Client: What stands out about this site?

Consultant: A leucine on one of the target's helices, with glutamate and aspartate as near neighbours, offers a hydrophobic spot on an acidic surface. The target is a YCII-related domain-containing protein from Peptoniphilus. All structures and binding effects here are computed predictions, not laboratory measurements.

Client: Here is the target sequence: MNSYLIIGNLKKNKELDEDFEKILEEHLNYHENEVDLGNLIISGPKDDGGGIGIYLGDDVKDFCDNDPLVLEGYLEYQITKFYPNTINKNLIELFIQ

And here is the starting minibinder, 87 residues long: SSQEEANLLAGGSDNPRARRRALGLFKRIYRKVEEGRLTERLIDLIRQQFRKGGATEYLEEFERVKDDKEALLEFLEEVVEALERLQ

Folding the sequences together gives this model.
């Protein structure tokens, strides 16, 4: 099973208008559902805006493309495959699934 | 078989984006069930999706079949097909 780093950046030419808060709520629920599904290991906001996460499996592009913030033009993702060679023993079972 | 059916499965929304997200979600659920990974968290996710849409008949069928892998996979295929009919 492939591991991916997903990096979400707020698009610079899109204003964070009054609709943003509603779409943000949908985005957070979308991520929570994917954690419950077992594909998204962790995600959260990063200091310069947008967010970062770790995703397992080949559905990563579809997941990112259908994120509510992406569909409404607020966010775009970069997806980078990585190999979890060094990992804390308490986290190993999350990646072996 | 209709727009109303797809709306129920998409959390009660007639928004094409909500339908596309629901389609992707149920396809991913199908794969997890195929792999034998129907966890309590996944069961609760499926319940929430149907409740959000008011999909009472779908929720009842899910509860009836959730303990039989082959029946559940057949049910999920019907959900996916219902969402695909409006493409």
């Amino acid at each position: 099973m492939n591991s991916y780093l997903i990096i979400g950046n707020l698009k610079k030419n899109k204003e964070l208008d009054e609709d943003f808060e509603k779409i943000l709520e949908e985005h957070l629920n979308y991520h929570e559902n994917e954690v419950d599904l077992g594909n998204l290991i962790i995600s959260g906001p990063k200091d310069d805006g947008g967010g970062i996460g770790i995703y397992l499996g080949d559905d990563v592009k579809d997941f990112c493309d259908n994120d509510p913030l992406v569909l409404e033009g607020y966010l775009e993702y970069q997806i980078t495959k990585f190999y979890p060679n060094t990992i804390n023993k308490n986290l190993i079972e999350l990646f072996i699934q | 078989s209709s727009q109303e059916e797809a709306n129920l499965l998409a959390g009660g929304s007639d928004n094409p984006r909500a339908r596309r997200r629901a389609l992707g979600l149920f396809k991913r659920i199908y794969r997890k069930v195929e792999e034998g990974r129907l966890t309590e968290r996944l069961i609760d996710l499926i319940r929430q999706q149907f409740r959000k849409g008011g999909a009472t008949e779908y929720l009842e069928e899910f509860e009836r079949v959730k303990d039989d892998k082959e029946a559940l996979l057949e049910f999920l295929e019907e959900v996916v097909e219902a969402l695909e009919r409006l493409q």

How do they meet?

Consultant: Mainly through the binder's second and third helices. Binder Arg28, Lys32 and Leu42 surround that leucine, target Leu37, while several binder arginines pair with the target's acids. This sequence is the current lead.

Client: What happens with binder Arg17 to His, Thr39 to Lys and Leu42 to Tyr?

Consultant: That design is predicted to impair binding. In the lead, Arg17 pairs with target Glu72 and rests on target Leu71, loop residue Thr39 grazes target Asp36, and Leu42 meets target Leu37. The variant has no reliable bound model, so the three effects cannot be separated.

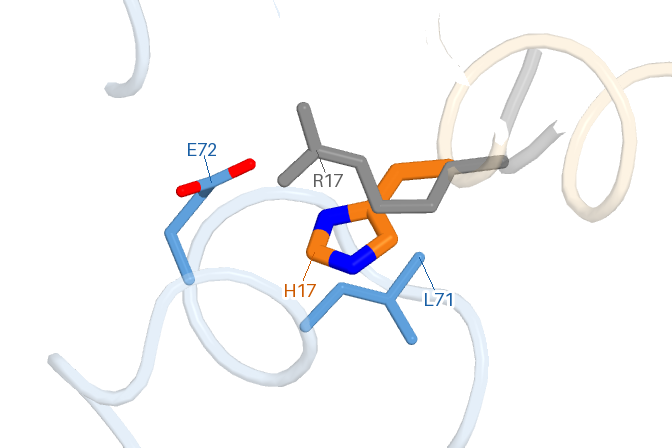
Binder Arg17 to His, with the old side chain gray, the new one orange, and target Leu71 and Glu72 blue. Here and below, any dashes link polar atoms that lie close in one sampled model; only those that persist from model to model count as bonds in the text.

Client: And Arg28 to Tyr with Leu42 to Ala?

Consultant: This is expected to be a weaker binder. Arg28, on helix 2, forms salt bridges with target Glu34 and Asp62, and both original residues touch target Leu37. The new pose is uncertain, but tyrosine lacks the charge and alanine offers less hydrophobic surface.

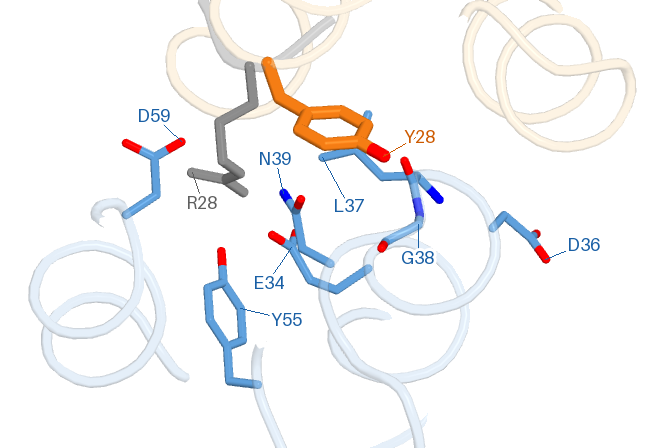
Binder Arg28 to Tyr, overlaid on the lead's pose near target Glu34, Leu37 and Asp59.

Client: What about Arg28 to Pro alone?

Consultant: It is predicted to diminish binding. Proline cannot replace those salt bridges and tends to disrupt helices. Either could matter, and there is no dependable complex to distinguish them.

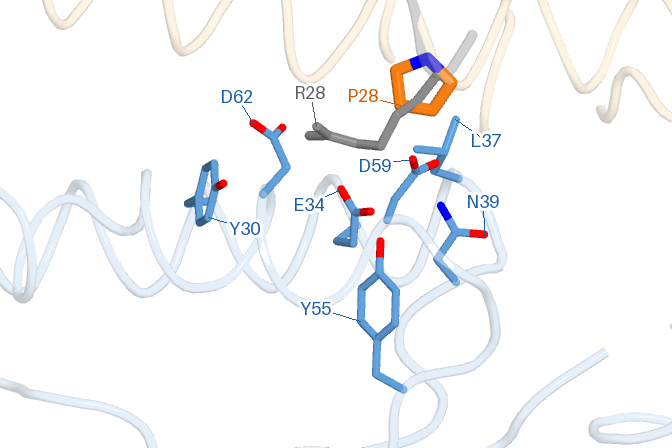
Binder Arg28 to Pro, placed on the lead's pose beside target Glu34, Leu37 and Asp62.

Client: Suppose we combine Arg21 to Leu, Arg28 to Met and Leu45 to Ser?

Consultant: Weaker binding is expected. Arg21, on helix 2, pairs with target Glu26 and lies against target Tyr30, Asn66 and Pro68, while Leu45, on helix 3, meets target Asn33. The replacements cannot be placed reliably, but removing two positive charges and shrinking a packing residue may all contribute.

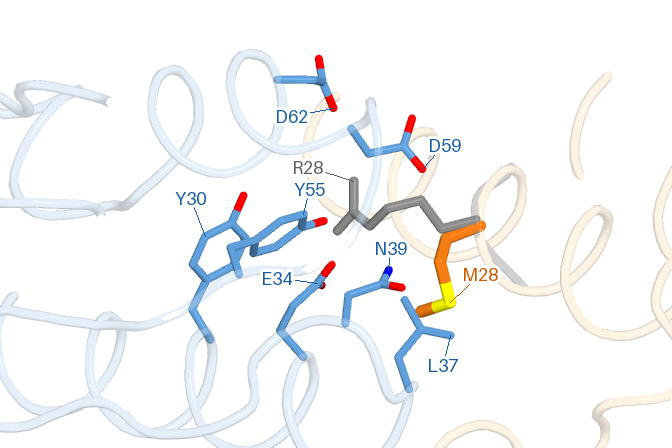
Binder Arg28 to Met, superimposed on the lead's pose near target Tyr30, Glu34 and Asp62.

Client: How about Arg21 to Trp, Arg28 to Gln and Arg31 to Leu?

Consultant: Together they are predicted to impair binding. Arg31 pairs with target Asp59, so all three changes neutralize a helix 2 residue that has an acidic partner. Lost attraction is a plausible cause, although no trustworthy pose supports it.

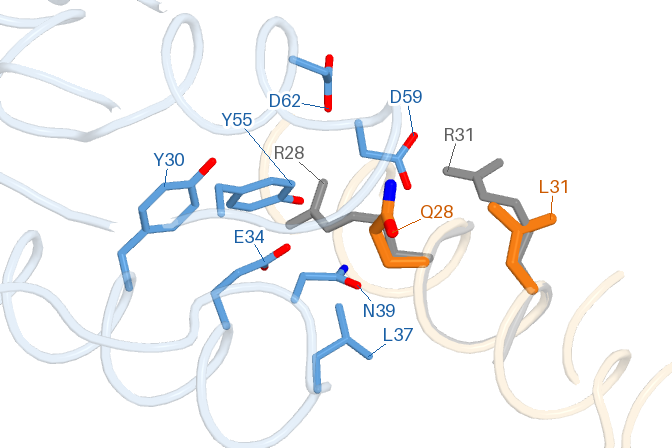
Binder Arg28 to Gln and Arg31 to Leu, overlaid on the lead's pose near target Glu34, Asp59 and Asp62.

Client: What does Lys32 to Ala do?

Consultant: Predicted binding is essentially unchanged, and the lead stays. Lys32, on helix 2, lies against target Leu37 and hydrogen bonds to target Asn39, whereas alanine only brushes the leucine. Binder Ile29 and Arg37 gain contacts with that leucine as Arg28 loses its own, so neighbours may compensate.

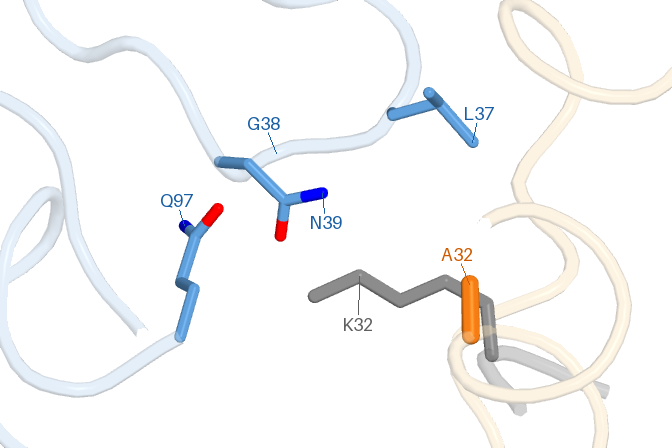
Binder Lys32 to Ala beside target Leu37, Asn39 and Gln97.

Client: And Arg28 to Asn with Arg31 to Asp?

Consultant: The pair is predicted to diminish binding. How it would sit is unclear, but neither residue can form the old salt bridges, and aspartate would bring a negative charge toward target Asp59, probably adding repulsion.

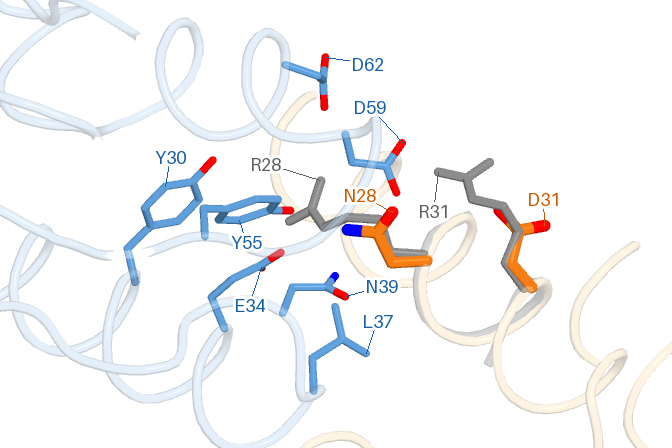
Binder Arg28 to Asn and Arg31 to Asp, set on the lead's pose near target Glu34, Asp59 and Asp62.

Client: What about Arg21 to Phe, Lys32 to Tyr and Arg37 to Gln?

Consultant: That is expected to be a weaker binder. Binder Arg37, in a loop, touches target Gln97 and hydrogen bonds to its backbone. Replacing it along with Arg21 and Lys32 strips considerable positive charge, a possible explanation in the absence of a credible pose.

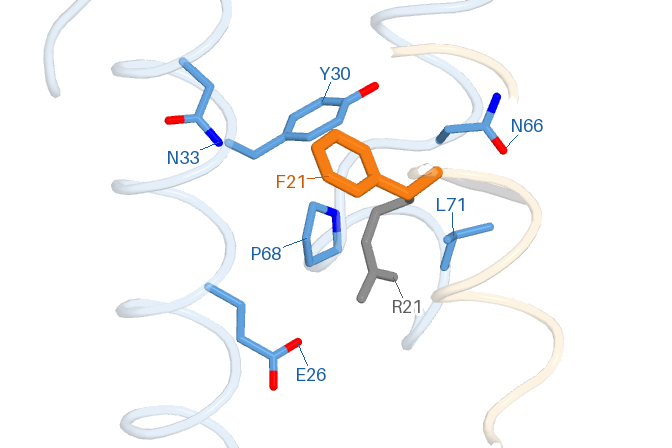
Binder Arg21 to Phe, overlaid on the lead's pose near target Glu26, Tyr30 and Pro68.

Client: And Lys32 to Leu with Arg37 to Val?

Consultant: These changes are predicted to impair binding. Neither side chain can make the earlier hydrogen bonds to target Asn39 and Gln97. Since alanine is tolerated at binder position 32, leucine's shape or the loop change may be responsible, but the bound geometry is unresolved.

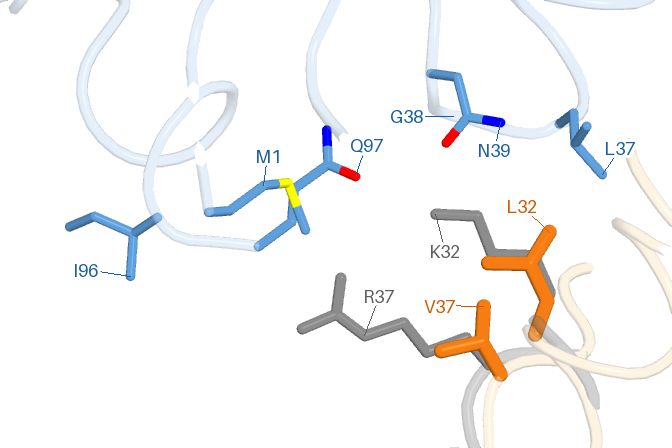
Binder Lys32 to Leu and Arg37 to Val, placed on the lead's pose near target Leu37, Asn39 and Gln97.

Client: How do Arg28 to Tyr, Arg31 to Tyr and Arg41 to Tyr fare?

Consultant: Diminished binding is predicted, so the starting sequence remains the current lead. Arg41, on helix 3, pairs with target Asp36. No convincing complex emerges, and neutral rings are presumably poor substitutes for three arginines that all engage acids.

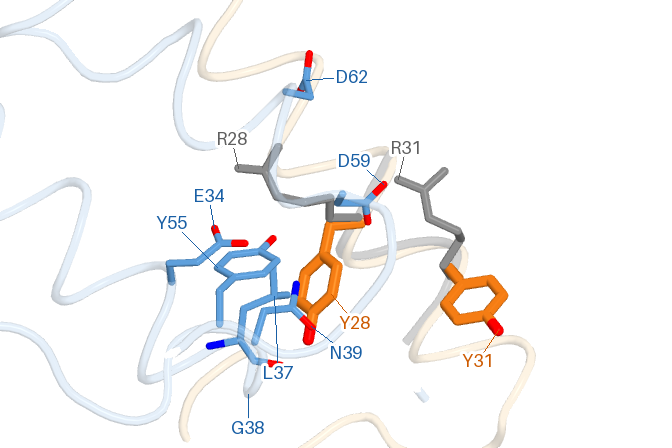
Binder Arg28 to Tyr and Arg31 to Tyr, superimposed on the lead's pose near target Glu34, Asp59 and Asp62.

Client: What about Leu42 to Ile?

Consultant: It is predicted to improve binding and becomes the current lead. Both side chains reach from helix 3 to target Leu37, so the contacts do not explain the gain. Isoleucine's different branching may simply fit better.

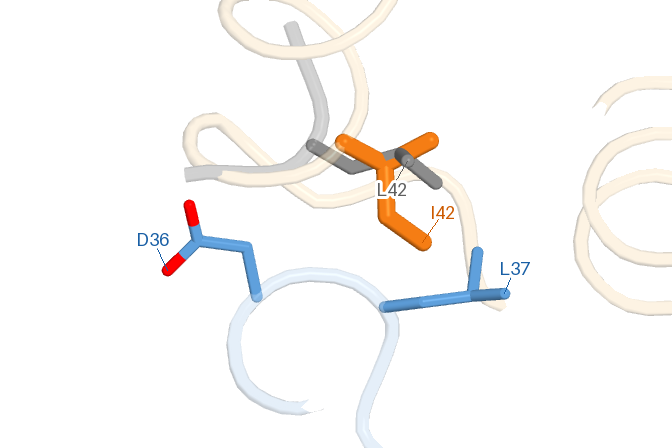
Binder Leu42 to Ile beside target Asp36 and Leu37.

Client: And Gln48 to Arg?

Consultant: This is predicted to boost binding greatly, and it joins Ile42 in the current lead. Gln48, on helix 3, has no consistent partner. Arginine forms a salt bridge with target Asp36 and a hydrogen bond with target Asn33. Its length and charge likely let it engage groups that glutamine leaves unused.

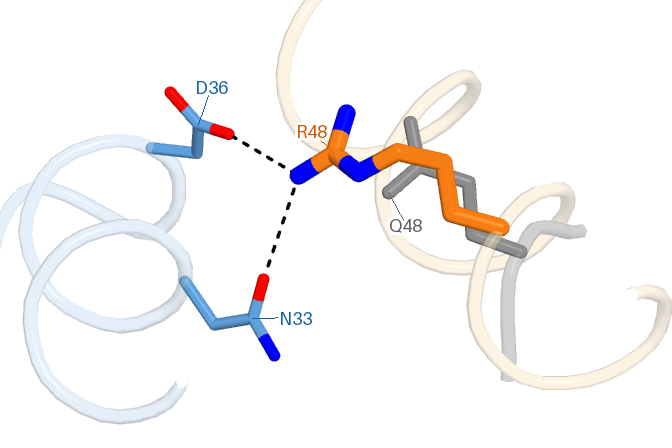
Binder Gln48 to Arg beside target Asn33 and Asp36.

Client: What does Ile42 to Tyr do?

Consultant: The result is expected to be a much weaker binder, so Ile42 stays. Isoleucine nestles against target Leu37, while the tyrosine variant has no reliable placement. That spot appears to suit a compact aliphatic side chain better than a large ring with a polar tip.

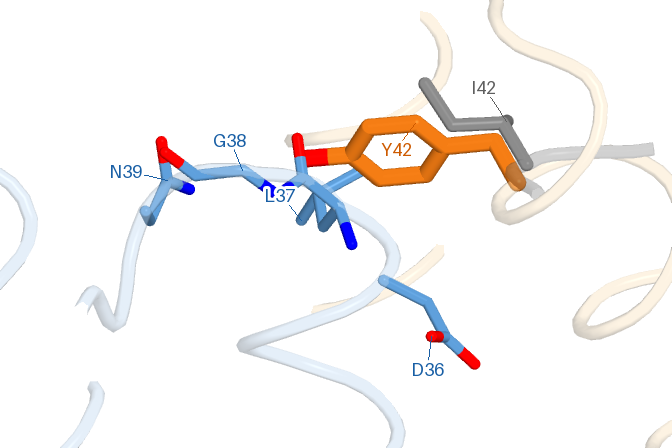
Binder Ile42 to Tyr, overlaid on the lead's pose near target Asp36, Leu37 and Asn39.

Client: How about Arg21 to Tyr with Ile29 to Val?

Consultant: They are predicted to impair binding severely and are dropped. Tyr21 keeps contact with target Tyr30 and hydrogen bonds to target Asn33, but loses the target's Glu26, Asn66 and Pro68. Binder position 29, also on helix 2, only skims target Leu37 either way. That points toward position 21, without isolating it.

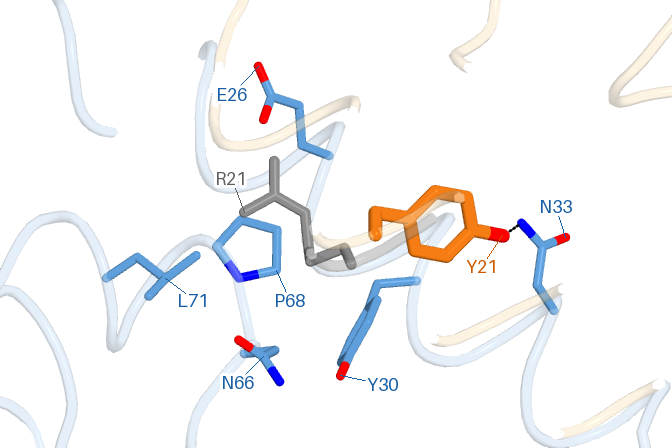
Binder Arg21 to Tyr among target Glu26, Tyr30, Asn33 and Pro68.

Client: And Arg21 to Lys with Gln49 to Thr?

Consultant: Binding is predicted to diminish, so the lead holds. Lysine keeps the charge, yet of arginine's partners it retains only target Tyr30. Neither residue at binder position 49, on helix 3, has a lasting target contact. Charge alone at position 21 seems insufficient, and lost packing may matter.

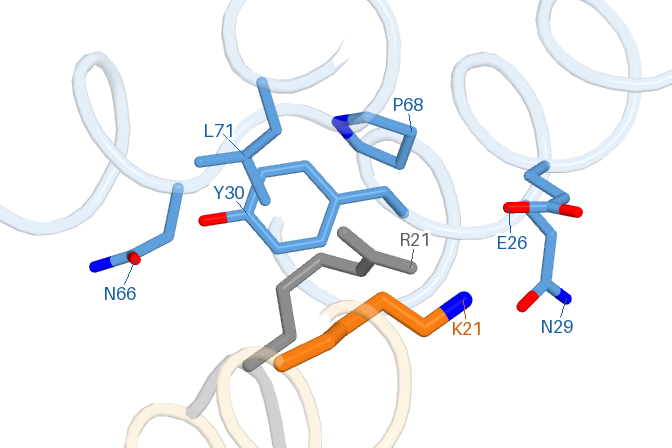
Binder Arg21 to Lys near target Glu26, Tyr30, Asn66 and Pro68.

Client: What happens with Ala18 to Ile and Arg28 to Lys?

Consultant: This is expected to be a stronger binder, and both helix 2 changes enter the current lead. Ile18 just reaches target Glu26, where alanine has no steady contact. Lys28 keeps the salt bridge to target Glu34 and contact with target Leu37, while giving up the target's Asp59 and Asp62. Binder Leu45 also settles against target Asp36 and Leu37, although binder Arg17 leaves target Leu71. The interface may be seating differently, and neither change can take sole credit.

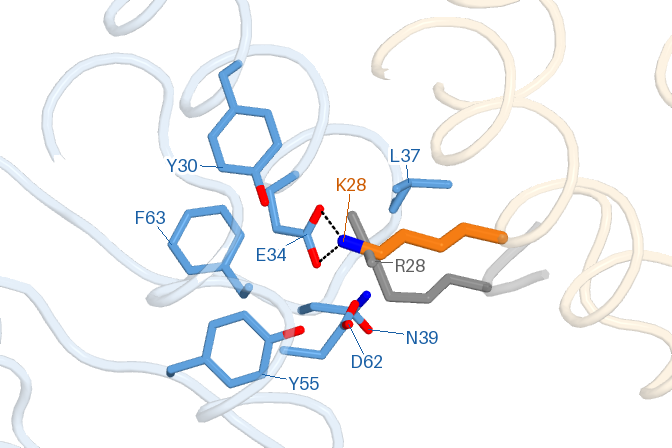
Binder Arg28 to Lys beside target Glu34, Leu37 and Asp62.

Client: And Lys28 to Tyr with Lys32 to Phe?

Consultant: That pair is predicted to diminish binding sharply, so both lysines stay. They flank target Leu37 and make polar contacts with its backbone and the target's Glu34 and Asn39. The rings remove charge and may crowd the leucine, though their positions cannot be modelled with confidence.

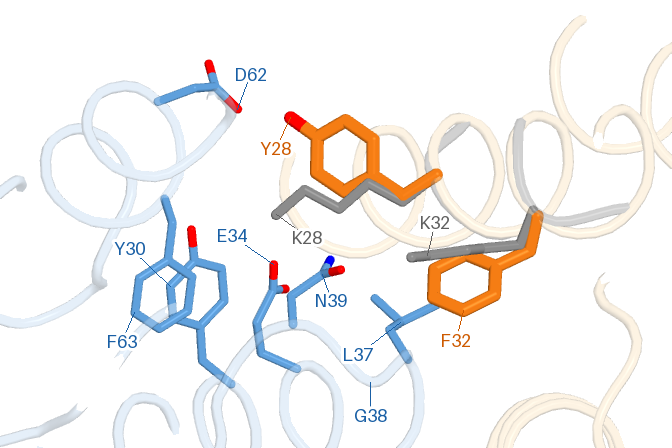
Binder Lys28 to Tyr and Lys32 to Phe, set on the lead's pose near target Glu34, Leu37 and Asn39.

Client: What about Arg17 to His, Arg21 to Val and Leu45 to Met?

Consultant: The combination is predicted to improve binding, and all three are kept. In the preceding lead, Arg17 pairs with target Glu26 and Glu72 but sits near the like charge of target Lys22. His17 rests on target Leu71 and hydrogen bonds to its backbone and to target Glu72, perhaps easing that repulsion. Val21 gives up the salt bridge to target Glu26 but still touches target Tyr30 and Pro68, whose rings suit a hydrophobic partner. Met45 keeps leucine's contacts with target Asn33, Asp36 and Leu37.

Elsewhere, binder Asn15 gains a hydrogen bond to target Glu72 and binder Ile18 reaches target Pro68, while binder Lys32 loses its bond to target Asn39. The individual contributions remain unknown.

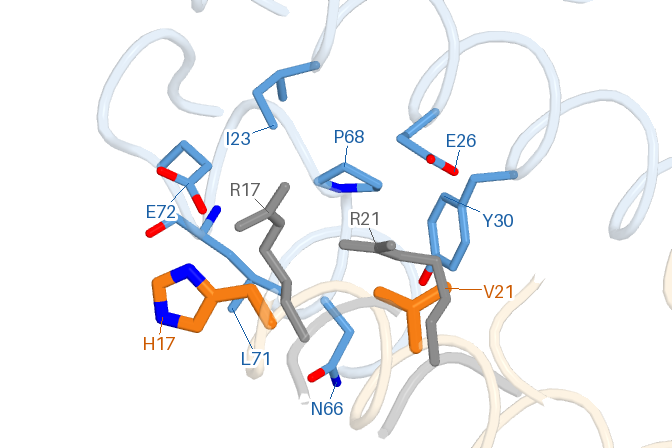
Binder Arg21 to Val and Arg17 to His near target Glu26, Tyr30, Pro68, Leu71 and Glu72.

Client: Which design is best overall?

Consultant: That one, which is expected to be a much stronger binder than the start and has a confidently modelled interface. It carries Arg17 to His, Ala18 to Ile, Arg21 to Val, Arg28 to Lys, Leu42 to Ile, Leu45 to Met and Gln48 to Arg.

Its sequence is: SSQEEANLLAGGSDNPHIRRVALGLFKKIYRKVEEGRLTERIIDMIRRQFRKGGATEYLEEFERVKDDKEALLEFLEEVVEALERLQ

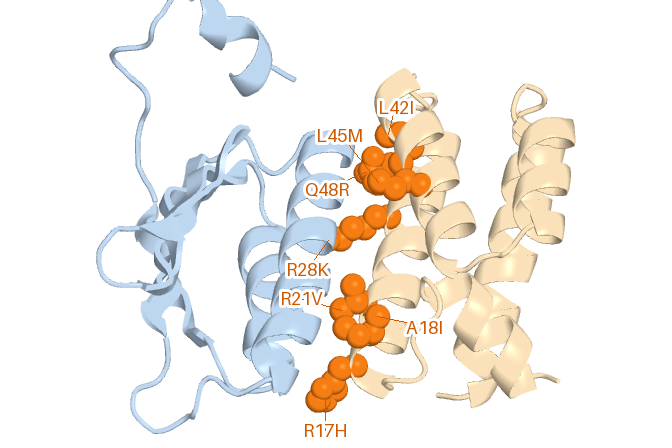
The whole final complex, with the target pale blue, the binder pale orange and side chains that differ from the start as orange spheres.

Client: So what does this target want from a binder?

Consultant: The predictions favor aliphatic packing around target Leu37, bordered by positive charge. Binder Ile42 and Met45 supply that packing, along with the stems of Lys28 and Lys32. Binder Lys28 pairs with target Glu34, Arg41 with target Asp36, Arg48 with target Glu32 and Asp36, and Lys52 with target Glu26. Arg48 and Ile42 have the clearest support, because each improves predicted binding as a single change.

Toward the target's Tyr30, Pro68, Leu71 and Glu72, the favored design uses hydrophobic side chains at binder positions 18 and 21 and hydrogen bonding ones at 15 and 17, though that evidence comes from combined changes.

The predictions argue against tyrosine at binder position 42, proline at 28, and stripping several positive charges from the face that meets the target's Glu34, Asp36 and Asp59. Every design with an uncharged residue at 28 or an aromatic one at 21 is also predicted to bind more weakly, so lysine or arginine at 28 and a side chain without a ring at 21 are the better supported choices.